# A nanobody against an ArsC family protein, edit by edit

The nanobody covers a largely helical patch, with neighbouring strands and loops, on an ArsC family protein from Alphaproteobacteria. This surface mixes leucines and valines with small and acidic side chains. All structures and binding outcomes here are computed predictions, with no measurements behind them.

Target sequence: MSMAATMKNNLTIYALKTCDSSKKAISSLRVAGHEVLVVDVRADGVSDDLLASWLALHGADVMINRKSTTWRNFDEATKAESPLALLRAHPTLMKRPVIVDGDHVHVGWGKDVQTAFSI

Starting nanobody: QLQLVESGGGLVQAGGSMRLSCAASGSITGYLTGWHRQAPGKQRELVAAIFGDGTYYDDSVKGRFTISRDNTKNTVYLQMNSLKVEDTAVYYCARIVVFRHPLEIYWGQGTQVTVSS

Co-folded model of the target and the binder:
């Protein structure tokens, strides 16, 4: 077994506590031996600096869940606001979970993310 | 203790250019580094940020400002072109430890940029 395959990471996961995919990600990463800090984005918010970093790395199309009911209820003027303003005002638009592993930021709990953690 | 020192501010005419520097006393690799500004009576706002290979710009400065860094000098730069009077503010450098909660934020002292018409 390579040392890289067993390396424990300190992770911060930004999520909504009621989100099933975020709960699954948190549980899986802890079982794999990672130290996981969970931040509830609705209760604690996300700073503009963090939102900007995620938008820089992944872009608005990845970070904003345009399939959400929140998005579908916006008028066109609201949909045209900057991605940062939208995510600041409406945490439920944020694609979740966001998993911060040092300077690597993963979005969602799809197969690509699970493979990155050897899960 | 990390220290951040901004320099390069001053007085400039509208349409002019200015380059700000933020020298860090320690490594900036692996951290979010950003420039914020605060005009009198207004809230501090994020202007630009660099993290990994990605950059972010506020819409009010996109196309006019460029953030960059030199990891060997632990320095982050903000190149400001086509300056407008509304860009007048105190500009602050910040380094944010994004893998900590609560976030650890290290602020510089600020440097005044004044754009005259």

Residues are numbered sequentially along each chain, not by an antibody scheme. Each mutant is compared with the parent, the best design up to that point.

## Leu32Lys

Q: Which word describes the predicted binding consequence of Leu32Lys?

A: Decline, and a large one. In CDR1, Leu32 rests against target Asp49 and Ser53. Lysine could in principle pair with the aspartate, but the mutant has no reliably modelled complex. Burying its charge may cost more than pairing returns.

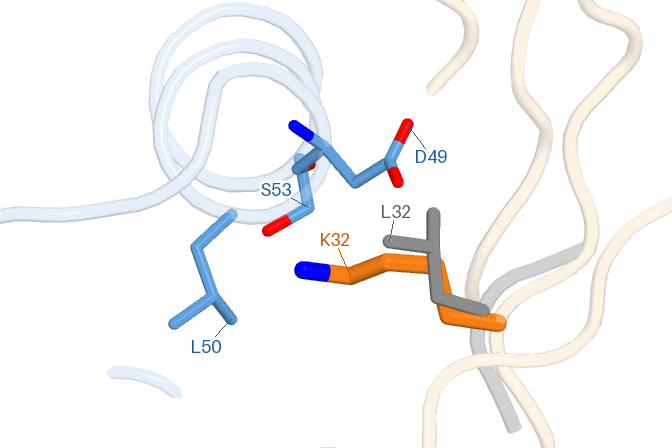
Leu32Lys overlaid on the parent's pose, with the old side chain gray, the new one orange, and target Asp49, Leu50 and Ser53 blue. Dashes in these pictures mark polar contacts in a single prediction; the description keeps to bonds found in a majority of the models.

## Phe51Trp

Q: What is the expected binding outcome of Phe51Trp?

A: Probably much weaker binding. Phe51 in CDR2 lies against target Ser53, Leu57 and Asp103. With tryptophan, the nanobody's placement becomes uncertain, suggesting too little room for a double ring.

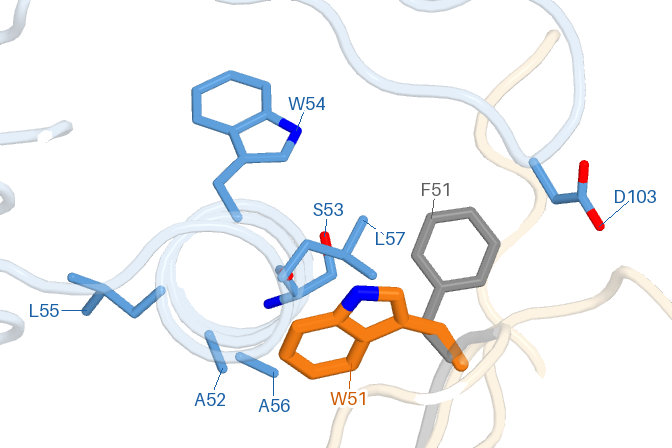
Phe51Trp overlaid on the parent's pose, near target Ser53, Leu57 and Asp103.

## Gly54Leu

Q: Would Gly54Leu disrupt binding to the target?

A: Yes, severe disruption is predicted. Gly54 in CDR2 only grazes target Ala56 and Leu57, and the mutant finds no convincing fit. Leucine may crowd the helix or strain a turn that relies on glycine's flexibility.

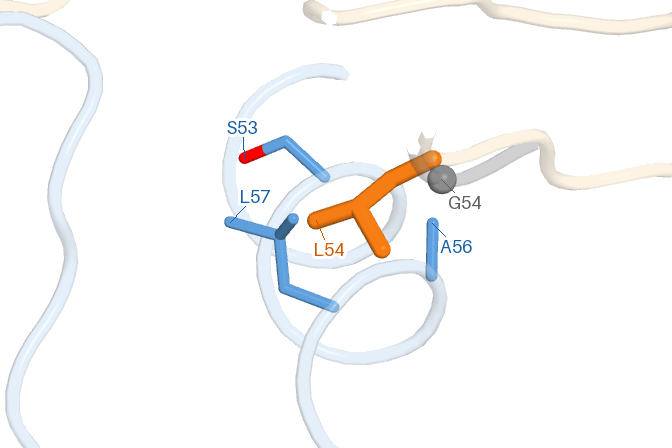
Gly54Leu overlaid on the parent's pose, beside target Ser53, Ala56 and Leu57.

## Ile96Tyr

Q: Can the Ile96Tyr mutant out-bind the parent?

A: No, it is predicted to fall far short. Ile96 in CDR3 sits against target Asp49. Tyrosine offers a hydroxyl, yet no dependable binding arrangement emerges, perhaps because its ring is too bulky here.

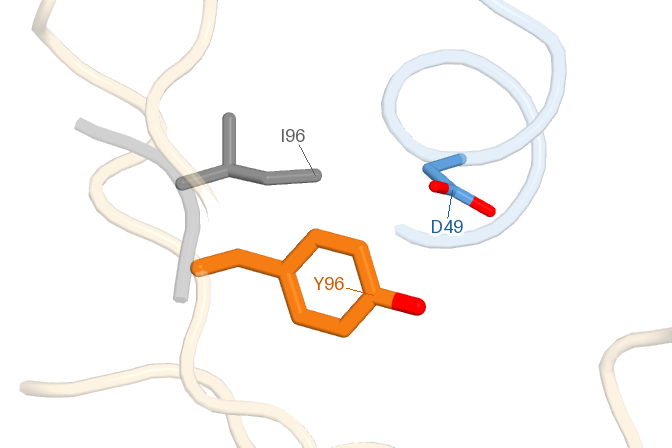
Ile96Tyr beside target Asp49.

## Gly54Ser

Q: What is the predicted effect of Gly54Ser on binding?

A: Decline, by a wide margin. Glycine brushes target Ala56 and Leu57, whereas the serine mutant cannot be placed with confidence. Since small, polar serine fares as poorly as leucine, this CDR2 position probably needs glycine's backbone freedom or its lack of a side chain.

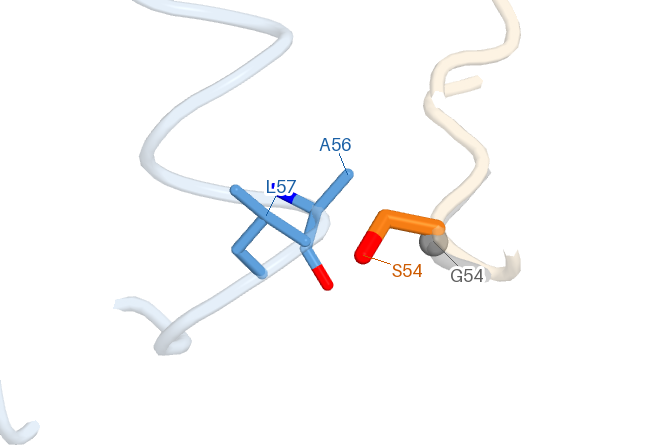
Gly54Ser overlaid on the parent's pose, beside target Ala56 and Leu57.

## Phe51Ile

Q: What binding outcome is expected of Phe51Ile?

A: Probably much improved binding, and this mutant becomes the parent. Phenylalanine contacts target Ser53, Leu57 and Asp103, while isoleucine keeps only Leu57, a good hydrophobic partner. Together with the tryptophan result, this suggests that a smaller side chain lets CDR2 settle more comfortably against the helix.

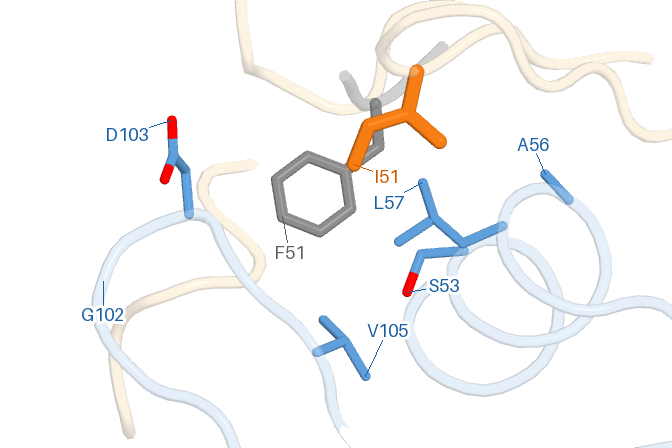
Phe51Ile among target Ser53, Ala56, Leu57 and Asp103.

## Phe99Leu

Q: Would Phe99Leu disrupt binding?

A: Yes, predicted binding weakens. Phe99 in CDR3 lies on target Gly102, and leucine touches target Val100 and Asp103 as well. The added contacts do not explain the decline, though a flat ring may suit the exposed backbone at glycine better.

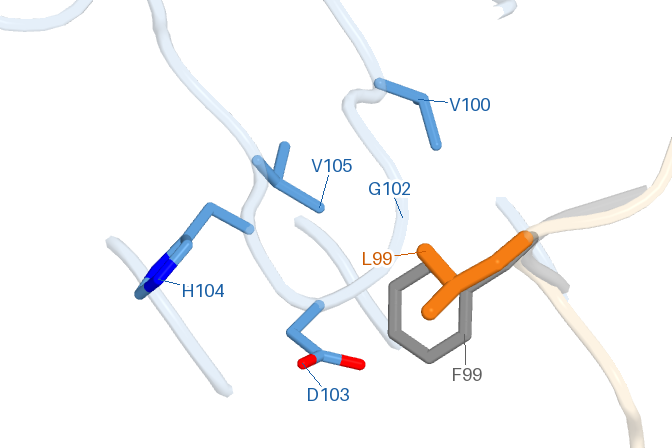
Phe99Leu near target Val100, Gly102 and Asp103.

## Ile105Tyr

Q: Can Ile105Tyr out-bind the parent?

A: Yes, it is predicted to, and the edit is carried forward. Ile105 in CDR3 scarcely reaches target Asp49, whereas tyrosine both presses against it and forms a hydrogen bond. A longer side chain with a donor for the carboxylate plausibly accounts for the gain.

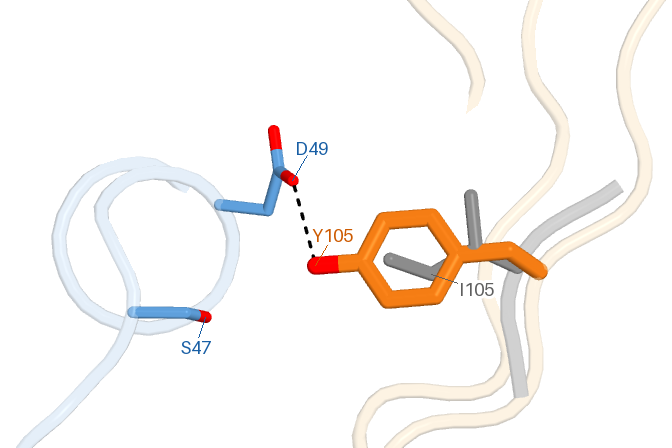
Ile105Tyr beside target Ser47 and Asp49.

## Ile96Lys

Q: Which word sums up the predicted binding consequence of Ile96Lys?

A: Decline, a steep one. Isoleucine packs against target Asp49, but lysine leaves the complex poorly defined. As at binder position 32, an opposite charge seems a poor substitute for compact nonpolar packing beside this aspartate.

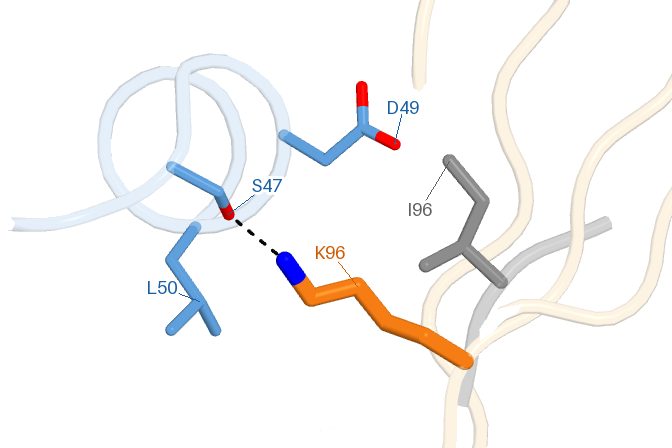
Ile96Lys near target Ser47, Asp49 and Leu50.

## Thr55Glu

Q: What is the expected binding outcome of Thr55Glu?

A: Probably unchanged binding, so the parent stays. Both side chains at this CDR2 position merely skim target Ala56. The new charge can presumably remain in water at the edge of the interface.

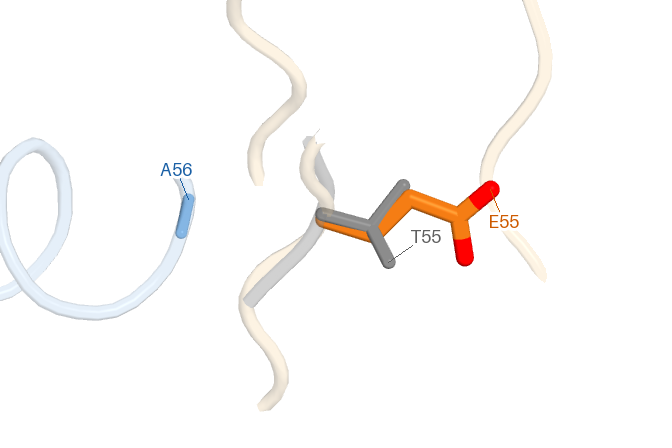
Thr55Glu beside target Ala56.

## Val98Ala

Q: Would Val98Ala disrupt binding to the target?

A: Yes, modelled binding suffers greatly. Val98 in CDR3 nestles against target Leu50 and Ser53, while alanine makes only glancing contact with target Leu50 and Val100. Removing two methyl groups likely leaves this spot underfilled.

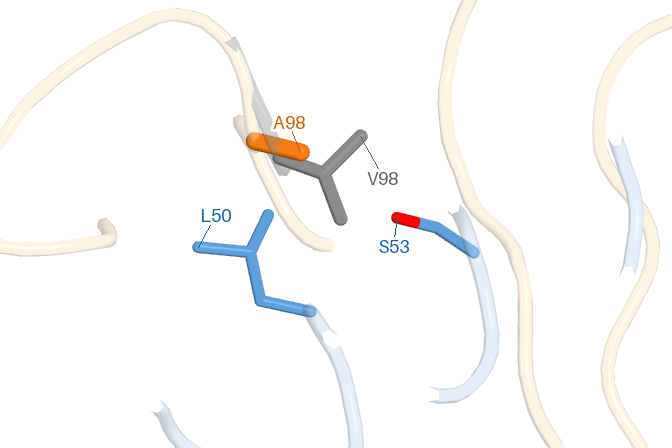
Val98Ala beside target Leu50 and Ser53.

## Leu103Asp

Q: Can the Leu103Asp mutant out-bind the parent?

A: No, its predicted binding falls far short. Leu103 in CDR3 packs against target Leu50, whereas aspartate hardly touches target Tyr14 and Leu50. Binder Leu46 gains contact with target Asp49, but binder Val98 loses target Ser53 and binder His101 loses target Val39. A charge beside a hydrophobic partner probably unsettles the loop.

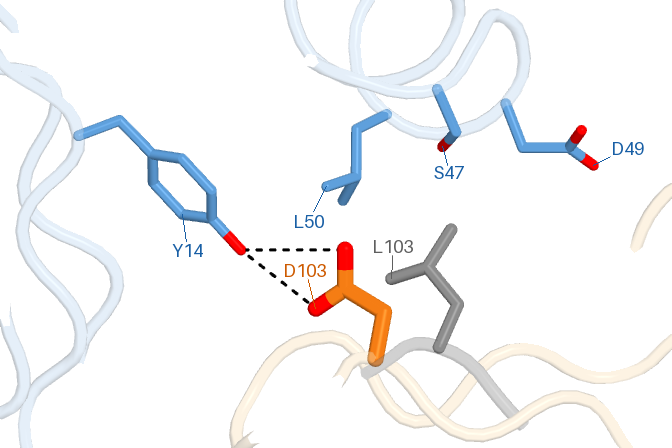
Leu103Asp near target Tyr14, Ser47, Asp49 and Leu50.

## Tyr56Asp

Q: What does Tyr56Asp mean for predicted binding?

A: Decline, and a severe one. Tyr56 in CDR2 covers target Ala52, Leu55 and Leu84, while the mutant yields no trustworthy complex. Short, charged aspartate presumably cannot replace a broad ring on this nonpolar patch.

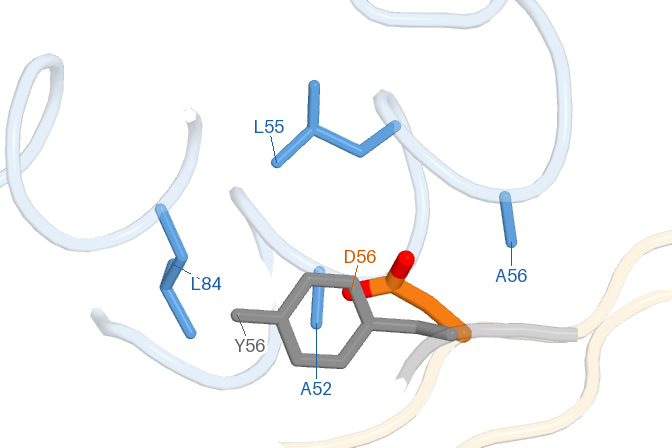
Tyr56Asp near target Ala52, Leu55, Ala56 and Leu84.

## Thr29Asn

Q: What binding outcome is expected of Thr29Asn?

A: Probably about the same binding, and the edit is not kept. Neither residue at this CDR1 position makes lasting contact with the target, so exchanging one polar side chain for another likely matters little.

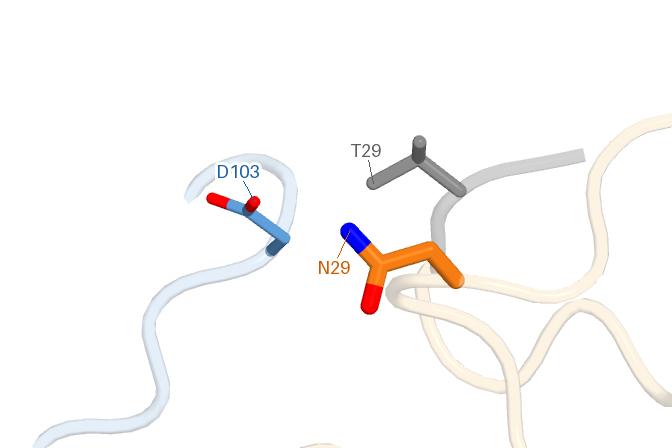
Thr29Asn shown with target Asp103.

## Leu103Asn

Q: Would Leu103Asn disrupt binding?

A: Yes, binding is predicted to weaken. Asparagine trades leucine's contact with target Leu50 for a hydrogen bond to target Ser47, and binder Val98 loses target Ser53. The neutral amide costs less than aspartate, but its bond apparently cannot repay the lost hydrophobic packing.

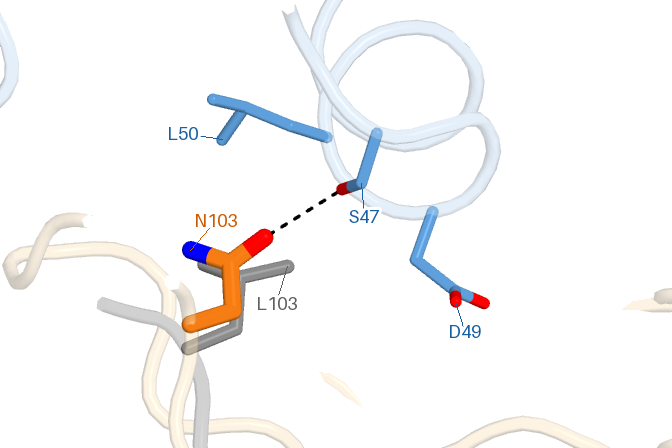
Leu103Asn near target Ser47, Asp49 and Leu50.

## Phe99His

Q: Can Phe99His out-bind the parent?

A: No, the prediction is roughly a tie, and the parent stays. Histidine lies on target Gly102 as phenylalanine does, although binder Val98 loses target Ser53. Set beside the leucine mutant, this supports a preference for a flat ring here.

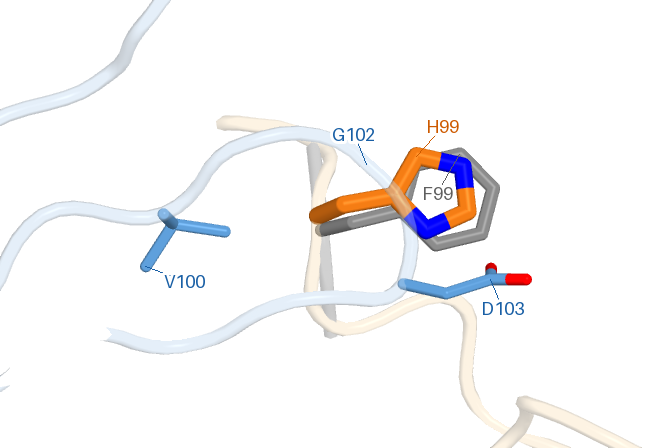
Phe99His near target Val100, Gly102 and Asp103.

## Val97Asn

Q: Which word describes the predicted binding consequence of Val97Asn?

A: Improvement, so this mutant becomes the parent. Neither valine nor asparagine at this CDR3 position touches the target consistently, leaving the gain unexplained by contacts. An effect on the loop's shape is possible.

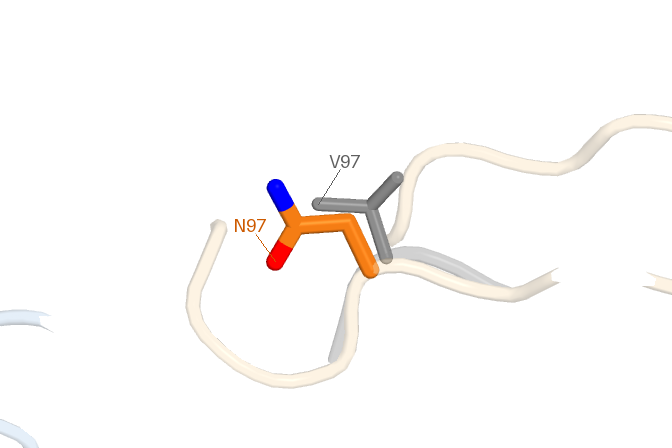
Val97Asn, with no target residue close enough to be drawn.

## Leu103Phe

Q: What is the expected binding outcome of Leu103Phe?

A: Probably diminished binding. Phenylalanine keeps leucine's contact with target Leu50, but binder Val98 no longer packs against target Ser53, nor binder Tyr105 against target Asp49. The larger ring may displace its neighbours, suggesting that shape matters alongside hydrophobicity.

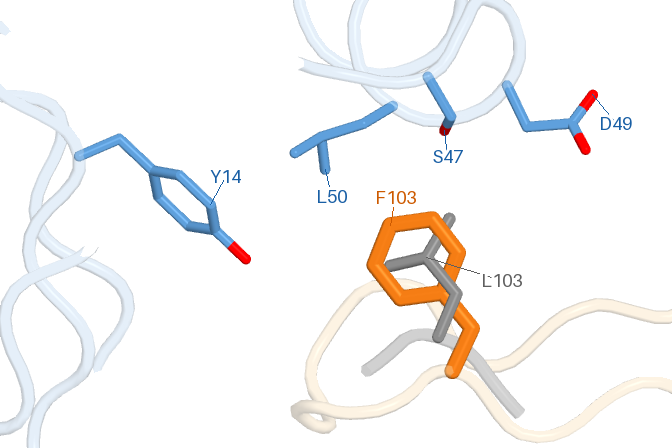
Leu103Phe near target Tyr14, Ser47, Asp49 and Leu50.

## The resulting design

The best design carries Phe51Ile, Ile105Tyr and Val97Asn. It is predicted to bind far better than the starting nanobody, and its interface is modelled with confidence.

Final sequence: QLQLVESGGGLVQAGGSMRLSCAASGSITGYLTGWHRQAPGKQRELVAAIIGDGTYYDDSVKGRFTISRDNTKNTVYLQMNSLKVEDTAVYYCARINVFRHPLEYYWGQGTQVTVSS

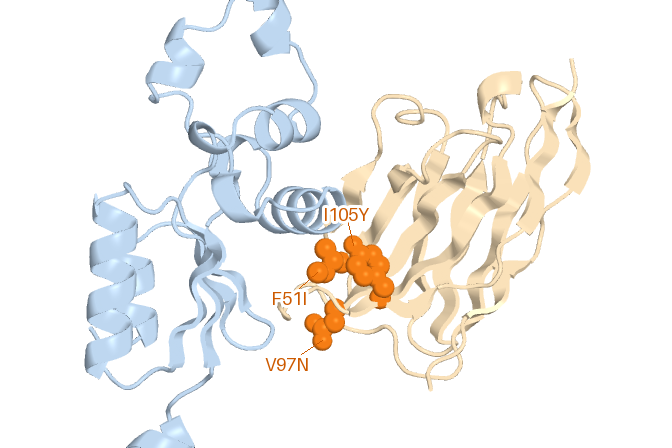
The whole complex, with the target pale blue, the binder pale orange, and binder Ile51, Asn97 and Tyr105 as orange spheres.

## What this target wants from a binder

Around target Asp49, the predictions favor aliphatic packing from binder Leu32 and Ile96, with hydrogen bonds from binder His36 and Tyr105. Along the same helix, they favor medium-sized hydrophobic side chains: binder Leu103 on target Leu50, binder Val98 on target Ser53, and binder Ile51 on target Leu57.

Rings cover the surrounding surface. Binder Tyr56 lies over target Ala52 and Leu84, and binder His101 meets target Leu37 and Val39. Binder Phe99 covers the region around target Gly102, where histidine does about as well. Glycine at binder position 54 and asparagine at 97 are also favored, despite little or no direct contact.

Within the binder, the predictions argue against lysine at 32 or 96, aspartate at 56 or 103, bulky rings at 51, 96 or 103, and shrinking Val98. At these positions, a side chain that fits appears to matter more than an extra contact or a complementary charge.